# Reading an antibody interface on a glutaredoxin family protein

Target, a glutaredoxin family protein from Bacillaceae: MNKKKLVMYSKDQCHLCKKAKEAVQPLLEEFDLIFEEIDIYQDDELIERYSLMIPVVEYEGEMLLYGQVTKDSLRKRLLKQMPID

Starting antibody Fv, heavy chain (HC) then light chain (LC): VH: QVQLQQPGAELVMPGASVKLSCKASGYTSIKYFMHWVKQRPGEGLEWIGEIIVASGYTNDNQKFKGKATLTVDKSSSTAYMQLSSLTSEDSAVYYCAREDDLNDYNPVLYYWGQGTSVTVSS VL: DIQMTQSPSSLSASLGGKVTITCKASQDIDGFLAWYQHKPGKGPRLLIHYANNLEPGIPSRFSGSGSGRDYSFSISNLEPVDIATYYCLQYYSGYTFGAGTKLELK

Co-folded model of the target and the binder:
């Protein structure tokens, strides 16, 4: 049984990234999700793709939000992406 | 253009229930939040809650717990709010409002209905 | 729950003038604040989101500013069509409207 994952693309010393990380934490418990934070400056392809957008939060490979993120806005986007059944 | 259609008025008896409707048309999806807002005569706007049409998940203002129940019918793109145990305090205009599907980073109330005027007779 | 204190409750101003309305949040809302115009018989109209971003089609004489807990909204070069009630809305955690400001002409 594999838990679903939230991935955040970020960098060190990023105020918006800190805010986004705080927004993510309650959702991990509410929806039983795994969290992975990836520093984009470790990979030239990540820099090319994300450098103008960070922080970027994805759910199962689909972008939820980028830039200014709150818990409520992120939760609403997550609910839009989750399977309906 | 998204349009939200609400009935203009409802006259109801104290102690009864009423179910208000809000029908969305235009470019709509079932993956959006519909909101409800109350305004008593001479007073400001008060947020009641929101519901995502696709799954029926809600986020409600605790002040309205037990008073307002939000539901949806995804096949007709219609959101409902049931008000129970009506009193004169429930006499108000009730708006539905929807977020803009084209701007996922702006979860504000963008499209608005014209409001339903609920009068609880004495 | 986040509370919003909007002031003043009413304003009287001359055509061509400028007015300013303020909203103060009970906690830091990180710029997640919108401004609405509401006229009788119509649904409210969104003017500004994220404190200072004008919606498409809204005249540049409308402006917003602020951060943290303190936010301001201004209308310059007032026109008769600006007669309305104005509300702030915080959307940082849940949704809370300010009490509103009724704008009248002198």
């Amino acid at each position: 049984m594999n838990k679903k994952k939230l991935v955040m693309y970020s960098k060190d010393q990023c105020h918006l990234c800190k805010k986004a990380k705080e927004a993510v934490q309650p959702l991990l418990e509410e929806f039983d999700l795994i969290f992975e934070e990836i520093d984009i400056y470790q990979d030239d392809e990540l820099i090319e793709r994300y450098s103008l957008m960070i922080p970027v939060v994805e759910y199962e490979g689909e972008m939820l939000l980028y830039g200014q993120v709150t818990k409520d806005s992120l939760r609403k986007r997550l609910l839009k992406q989750m399977p309906i059944d | 253009q998204v349009q939200l259609q609400q009935p203009g008025a409802e006259l109801v008896m104290p102690g009864a229930s009423v179910k208000l409707s809000c029908k969305a048309s235009g470019y709509t999806s079932i993956k959006y939040f519909m909101h409800w807002v109350k305004q008593r005569p001479g007073e400001g706007l008060e947020w009641i809650g929101e519901i995502i049409v696709a799954s029926g998940y809600t986020n409600d203002n605790q002040k309205f717990k037990g008073k307002a129940t939000l539901t949806v019918d995804k096949s007709s793109s219609t959101a409902y709010m049931q008000l129970s145990s009506l009193t004169s305090e429930d006499s108000a205009v009730y708006y539905c409002a929807r977020e803009d599907d084209l701007n996922d980073y702006n979860p504000v109330l963008y499209y608005w209905g014209q409001g339903t005027s609920v009068t609880v007779s004495s | 729950d986040i509370q919003m204190t909007q002031s003043p409750s009413s304003l009287s101003a001359s055509l061509g003038g400028k007015v300013t309305i303020t909203c103060k949040a009970s906690q830091d809302i990180d710029g997640f604040l919108a401004w609405y115009q509401h006229k009788p018989g119509k649904g409210p109209r969104l003017l500004i989101h994220y404190a200072n971003n004008l919606e498409p089609g809204i005249p540049s004489r409308f402006s917003g500013s602020g951060s943290g807990r303190d936010y301001s909204f201004s209308i310059s070069n007032l026109e008769p069509v600006d007669i309305a009630t104005y509300y702030c809305l915080q959307y940082y955690s849940g949704y809370t409207f300010g009490a509103g400001t009724k704008l009248e002409l002198k």

Numbering runs sequentially along each chain. All structures and rankings here are computed, not measured, and any of them may be mistaken.

The site is strongly basic. Target helices supply Lys19, Arg75, Lys76, Arg77, Leu79 and Lys80, with Glu30 and Asp72 as acidic exceptions. Strand residues Leu65 and Tyr66 and loop residues Gln68, Thr70, Met82, Ile84 and Asp85 complete it.

In the starting model, HC Phe33 lies against target Lys76, Leu79 and Lys80. HC Glu50 and Glu99 form salt bridges with Lys76, and HC Asp104 with Arg77 and Lys80. HC Tyr105 covers Leu65 and Tyr66. On the light chain, Tyr92 touches Thr70, Gly94 makes a backbone hydrogen bond to Asp72, and Tyr95 hydrogen-bonds to Lys76.

Each design below is compared with the incumbent, the best design so far.

## 1. HC I52Y and LC Y50Q

What happens when CDR-H2 takes I52Y and CDR-L2 takes Y50Q? The design ranks higher than the start and becomes the incumbent, carrying both mutations. HC Tyr52 keeps the contacts Ile52 had with target Leu79 and Lys80, while LC Gln50 loses only a marginal approach to Gln68. Nearby, HC Tyr57 gains contact with Arg75. A larger aromatic ring at position 52 may suit this mixed greasy and basic patch, though the two mutations are not separated.

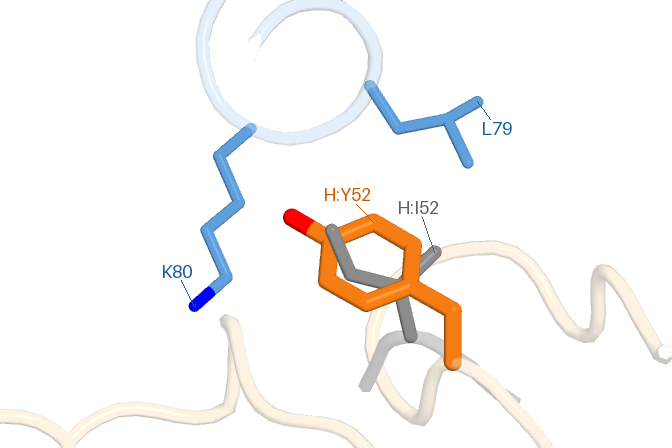
HC I52Y near target Leu79 and Lys80, with the old side chain gray, the new one orange and the target residues blue. Dashes in these pictures mark polar contacts in a single prediction; only those that persist from model to model count as bonds in the text.

## 2. HC F33E and HC E99D

Can the heavy chain accept F33E in CDR-H1 together with E99D in CDR-H3? The predicted effect is strongly negative, and the incumbent stays. Phe33 had covered target Lys76, Leu79 and Lys80, and Glu99 had bridged to Lys76. The new model settles on no reliable placement, so no replacement contacts can be read. One inference is that a charged Glu33 cannot replace the ring's contact with Leu79.

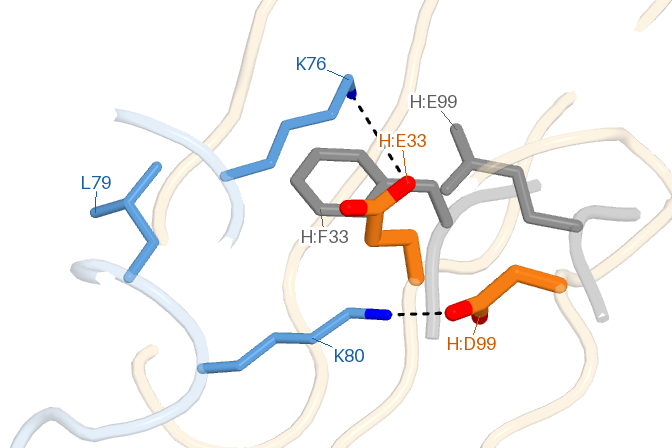
HC F33E and E99D, with target Lys76, Leu79 and Lys80.

## 3. LC F32W, LC Y92R and LC S93Y

How does the light chain fare with F32W in CDR-L1 plus Y92R and S93Y in CDR-L3? It ranks far lower, and none of the three is kept. Trp32 loses Phe32's contacts with target Gln68 and Thr70. Arg92 leaves Thr70 for a hydrogen bond to the backbone of Tyr66, and Tyr93 gains contact and a hydrogen bond with Gln68. Elsewhere, the LC Asp30 salt bridge to Lys19 and the Gly94 backbone hydrogen bond to Asp72 disappear. Perhaps the added bulk shifts the light chain, but the trio cannot show which mutation is responsible.

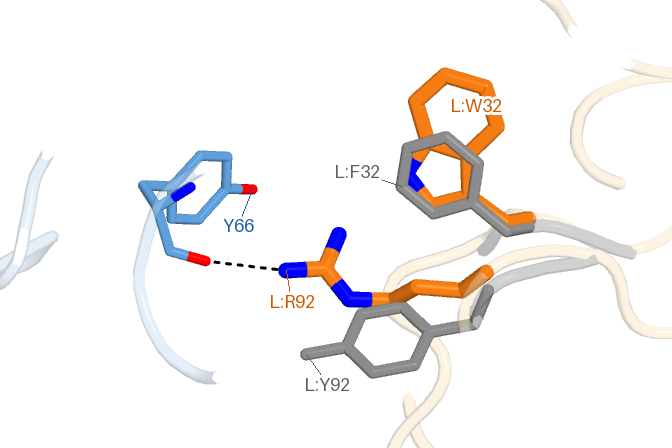
LC Y92R and F32W near target Tyr66, with the old binder laid onto the new pose.

## 4. HC D104S, LC G94A and LC Y95V

What follows from D104S in CDR-H3 with G94A and Y95V in CDR-L3? This design ranks lower, leaving the incumbent in place. Ser104 only grazes target Arg77, whereas Asp104 had bridged to both Arg77 and Lys80. Val95 loses the hydrogen bond to Lys76, while Ala94 preserves the backbone hydrogen bond to Asp72. The likely cost is lost polar and charged pairing, shared in unknown proportion between positions 104 and 95.

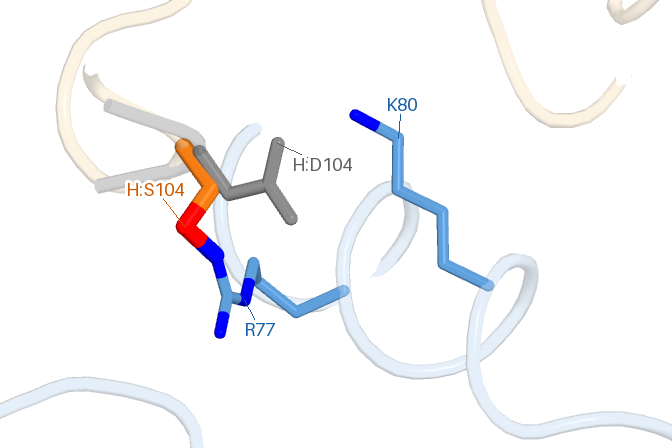
HC D104S beside target Arg77 and Lys80.

## 5. HC Y105F and LC Y92R

Would Y105F in CDR-H3 and Y92R in CDR-L3 work together? The predicted effect is positive, so both mutations join the incumbent. HC Phe105 still covers target Leu65 and Tyr66, and LC Arg92 still lies against Thr70. Because the listed contacts hardly change, they do not explain the gain. They do suggest that the hydroxyl of HC Tyr105 is dispensable.

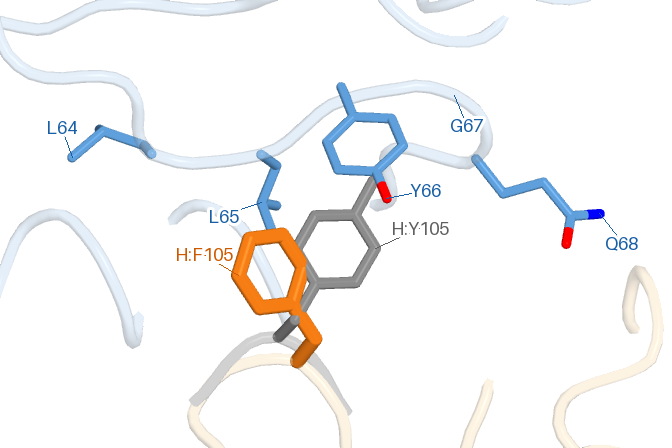
HC Y105F with target Leu64, Leu65, Tyr66, Gly67 and Gln68.

## 6. HC F33L and HC D104S

Is a smaller greasy residue enough in CDR-H1, with F33L alongside D104S in CDR-H3? This pair ranks far lower and is dropped. Phe33's contacts with target Lys76, Leu79 and Lys80, and Asp104's salt bridges to Arg77 and Lys80, have no dependable counterpart, because the model finds no trustworthy pose. Leucine keeps the greasy character but not the aromatic ring, which may matter here.

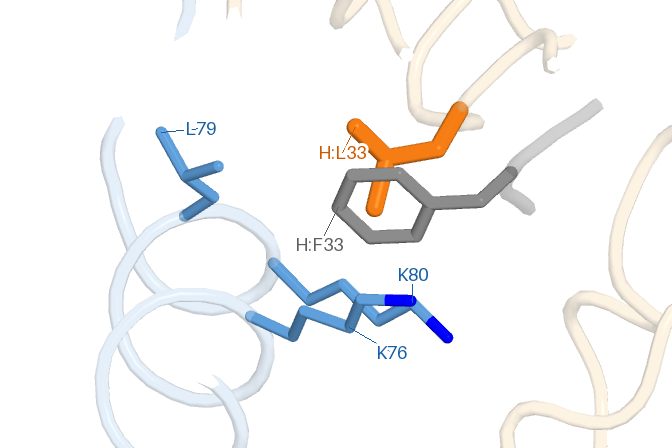
HC F33L facing target Lys76, Leu79 and Lys80.

## 7. HC H35N and LC F32M

What do H35N in CDR-H1 and F32M in CDR-L1 do to the incumbent? They lower its rank, and neither is retained. LC Met32 keeps contact with target Thr70 but loses Gln68. HC Asn35 gives up a slight contact with Lys76, and HC Glu99 switches its salt bridge from Lys76 to Lys80. HC Phe105 gains Arg77 and LC Gln50 gains a hydrogen bond to Gln68, yet these do not compensate in the prediction. Methionine's lack of an aromatic face may contribute.

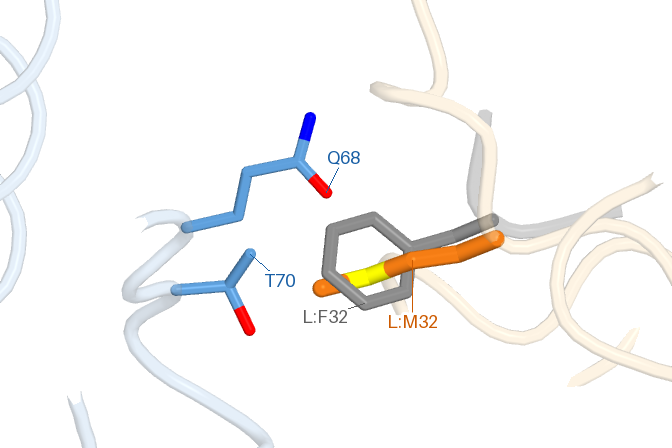
LC F32M beside target Gln68 and Thr70.

## 8. HC D104F and HC V108D

Can CDR-H3 trade one acid for another position's, with D104F and V108D? The design ranks about level with the incumbent, which is left unchanged. Phe104 gives up the salt bridges to target Arg77 and Lys80 but touches Tyr66 and Arg77. Asp108 now bridges to Lys76, while Glu99 moves from Lys76 to Lys80 and Asp101 also bridges to Lys80. Redistributed charge pairing may offset what is lost.

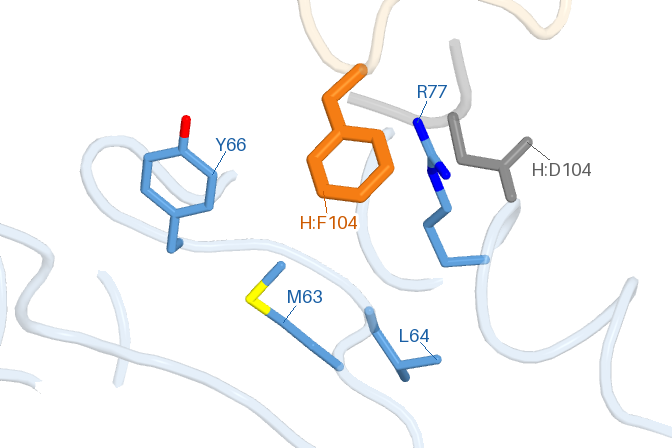
HC D104F near target Met63, Leu64, Tyr66 and Arg77, with the old binder laid onto the new pose.

## 9. HC N59Y and LC Y95L

Does the interface benefit from N59Y in CDR-H2 combined with Y95L in CDR-L3? The predicted effect is strongly negative, and the incumbent remains. HC Tyr59 is no closer to target Asp72 than Asn59 was, and LC Leu95 loses the hydrogen bond to Lys76. HC Tyr57 does gain one to Glu30. Leucine cannot make the lost side-chain hydrogen bond, but that alone may not account for so large a drop.

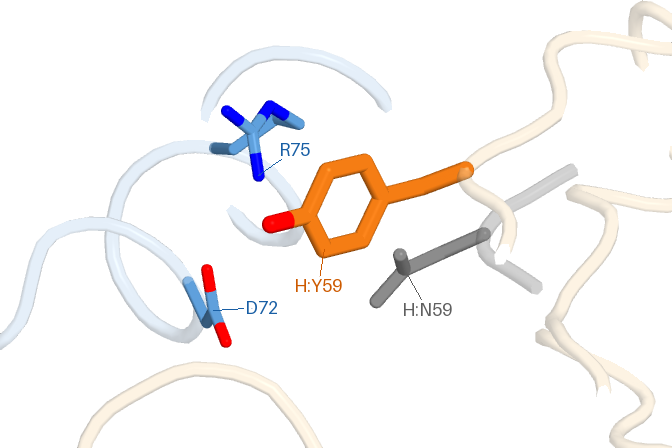
HC N59Y with target Asp72 and Arg75.

## 10. HC A54L and HC D104Y

What if A54L enlarges CDR-H2 while D104Y adds a ring to CDR-H3? The design ranks lower, and both mutations are set aside. Leu54 keeps contact with target Ile84, but neighbouring HC Ile30 loses its own. Tyr104 stays against Arg77 and makes a backbone hydrogen bond to it, without Asp104's salt bridges to Arg77 and Lys80. Crowding around Ile84 is one plausible cost.

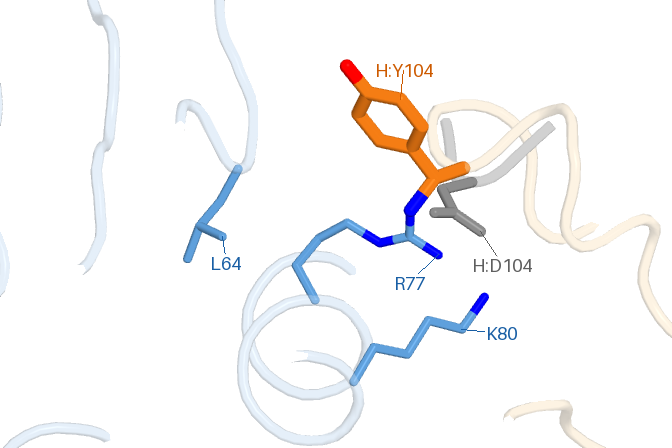
HC D104Y near target Leu64, Arg77 and Lys80.

## 11. HC F33L and LC R92S

How does F33L in CDR-H1 behave when paired with R92S in CDR-L3? It ranks far lower, and the incumbent keeps Phe33 and Arg92. HC Leu33 retains target Lys76 but loses Leu79 and Lys80, and LC Ser92 makes only glancing contact around Thr70. HC Glu50 loses its salt bridge to Lys76 and ends up near Asp72, a like charge. Leucine's smaller surface may hold this region less well, though Ser92 could share the blame.

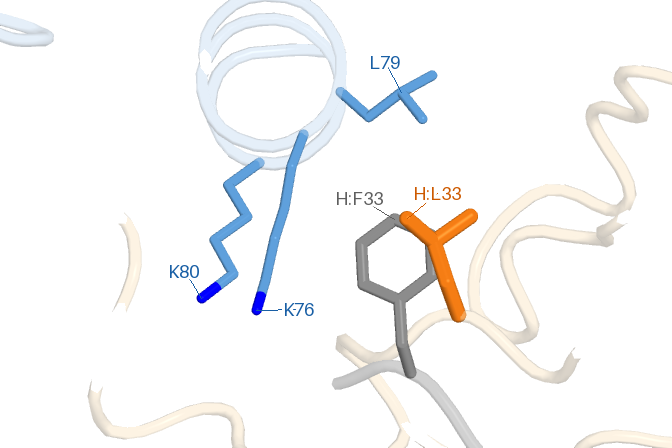
HC F33L with target Lys76, Leu79 and Lys80.

## 12. HC K31A and HC H35E

Can CDR-H1 carry K31A and H35E? The design ranks far lower, so neither is adopted. Ala31 loses contact with target Ile84 and the side-chain hydrogen bond to the backbone of Lys80. Glu35 does gain a salt bridge to Lys76, but Glu99 loses its contact with that lysine and Asp104 loses Arg77. A new charge pair may simply compete with acids already in place.

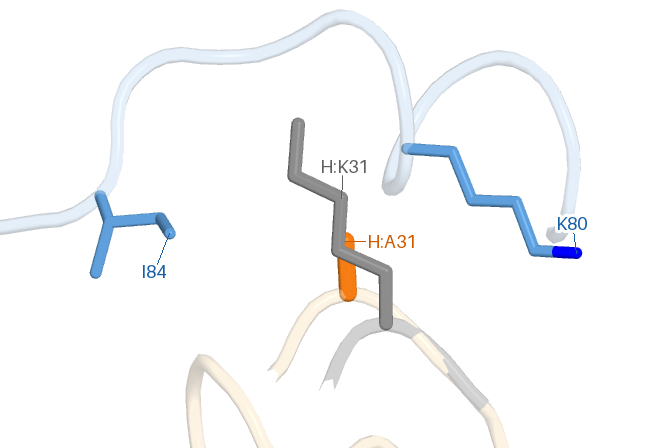
HC K31A beside target Lys80 and Ile84.

## 13. HC L102E, HC D104F and LC Q50H

What comes of L102E and D104F in CDR-H3 with Q50H in CDR-L2? The predicted effect is positive, and all three mutations pass into the new incumbent. HC Phe104 keeps contact with target Arg77 but gives up Asp104's salt bridges, while HC Asp101 gains one to Lys80. LC His50 hydrogen-bonds to Gln68, where Gln50 had no steady contact. HC Glu102 touches nothing consistently. Its negative charge may still suit the basic surface, but the contacts do not show this.

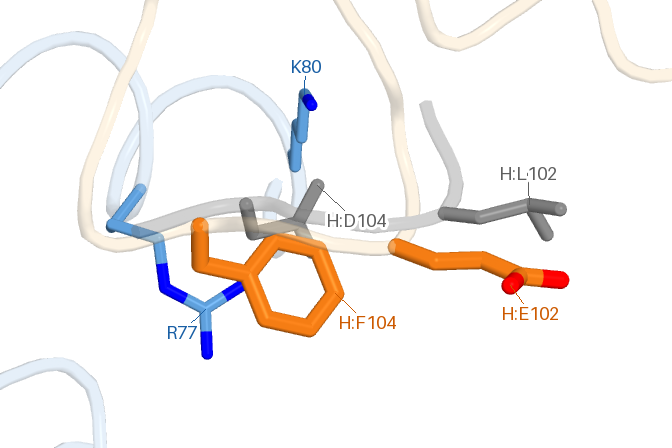
HC D104F and L102E with target Arg77 and Lys80.

## 14. LC S93K and LC Y95D

Do charged residues serve CDR-L3, with S93K and Y95D? The design ranks lower, and the incumbent holds. Lys93 remains only marginally near target Asp72, and Asp95 loses Tyr95's hydrogen bond to Lys76 without forming a salt bridge. HC Asn103 and Asn106 gain hydrogen bonds to Arg77 and Thr70, but HC Phe33 loses Lys80 and HC Phe105 loses Leu65. Opposite charge seems to help little unless the side chain actually engages its partner.

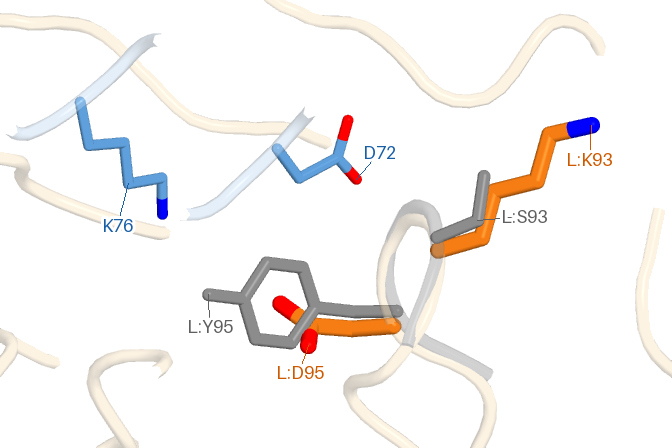
LC S93K and Y95D near target Asp72 and Lys76.

## 15. HC F33D and HC Y52W

What results from F33D in CDR-H1 alongside Y52W in CDR-H2? The pair ranks far lower and is not kept. Phe33 had lain against target Lys76, Leu79 and Lys80, and Tyr52 against Leu79 and Lys80. No trustworthy pose emerges, so the fate of Trp52 cannot be judged separately. Small, charged Asp33 probably cannot replace the lost aromatic surface.

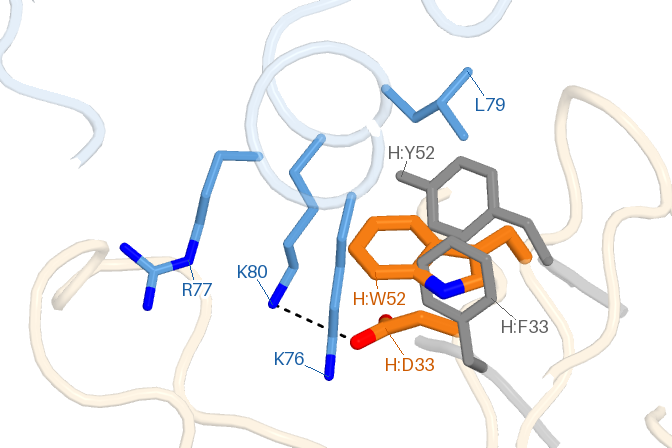
HC Y52W and F33D with target Lys76, Arg77, Leu79 and Lys80.

## 16. HC A54K and HC F104W

Could A54K in CDR-H2 and F104W in CDR-H3 extend the heavy chain's reach? The design ranks lower, and the incumbent is unchanged. Trp104 keeps target Arg77 and adds Leu64, while Lys54 gains firmer contact with Ile84. In exchange, HC Ile30 and Lys31 lose Ile84, and Lys31 also loses its hydrogen bond to the backbone of Lys80. Extra bulk at position 54 may displace these neighbours.

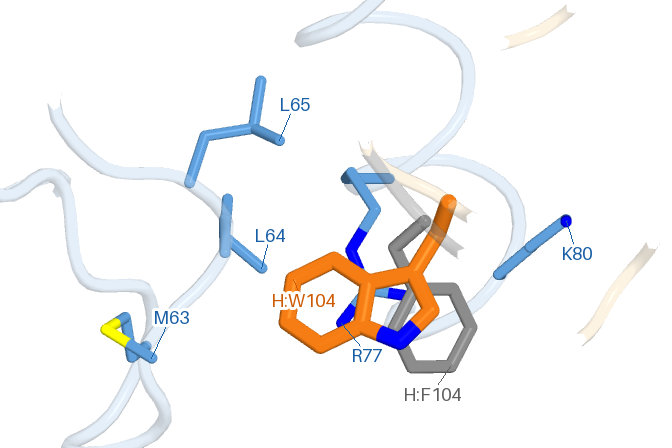
HC F104W near target Met63, Leu64, Leu65, Arg77 and Lys80.

## The best design and what the target wants

The best design is the one from section 13, predicted to rank far higher than the start. It carries HC I52Y, L102E, D104F and Y105F, and LC Y50H and Y92R: VH: QVQLQQPGAELVMPGASVKLSCKASGYTSIKYFMHWVKQRPGEGLEWIGEIYVASGYTNDNQKFKGKATLTVDKSSSTAYMQLSSLTSEDSAVYYCAREDDENFFNPVLYYWGQGTSVTVSS VL: DIQMTQSPSSLSASLGGKVTITCKASQDIDGFLAWYQHKPGKGPRLLIHHANNLEPGIPSRFSGSGSGRDYSFSISNLEPVDIATYYCLQYRSGYTFGAGTKLELK

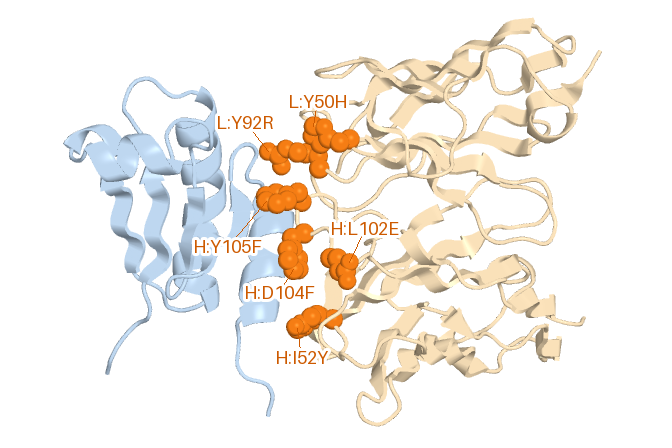
The whole final complex, with the target pale blue, the binder pale orange and the side chains that differ from the start as orange spheres.

The predictions favor an aromatic anchor on the heavy chain. Phe33 covers target Lys76, Leu79 and Lys80, and every design replacing it with Glu, Asp or Leu ranks far lower, though always with a second mutation. Tyr52 supports it on Leu79 and Lys80, and Phe105 covers Leu65 and Tyr66.

Around these rings, the basic helix favors acids that reach their partners: HC Glu50 and Glu99 at Lys76, and Asp101 at Lys80. Adding an acid elsewhere is no guarantee, as HC H35E and LC Y95D suggest. At HC position 104, Phe appears in the best design, while Ser, Tyr and Trp appear only in lower-ranked ones. Since Phe, Tyr and Trp all touch Arg77, that contact alone does not explain the preference.

On the light chain, Phe32 suits Gln68 and Thr70, His50 can hydrogen-bond to Gln68, and Tyr95 is best kept for its hydrogen bond to Lys76; Val, Leu and Asp there all lose it. Arg92 is compatible with Thr70, but its own contribution is unproven.

The predictions advise against enlarging HC Ala54, where Leu and Lys both coincide with lost contacts at Ile84, and against removing HC Lys31. Because the mutations came in groups, these remain preferences to test rather than settled rules.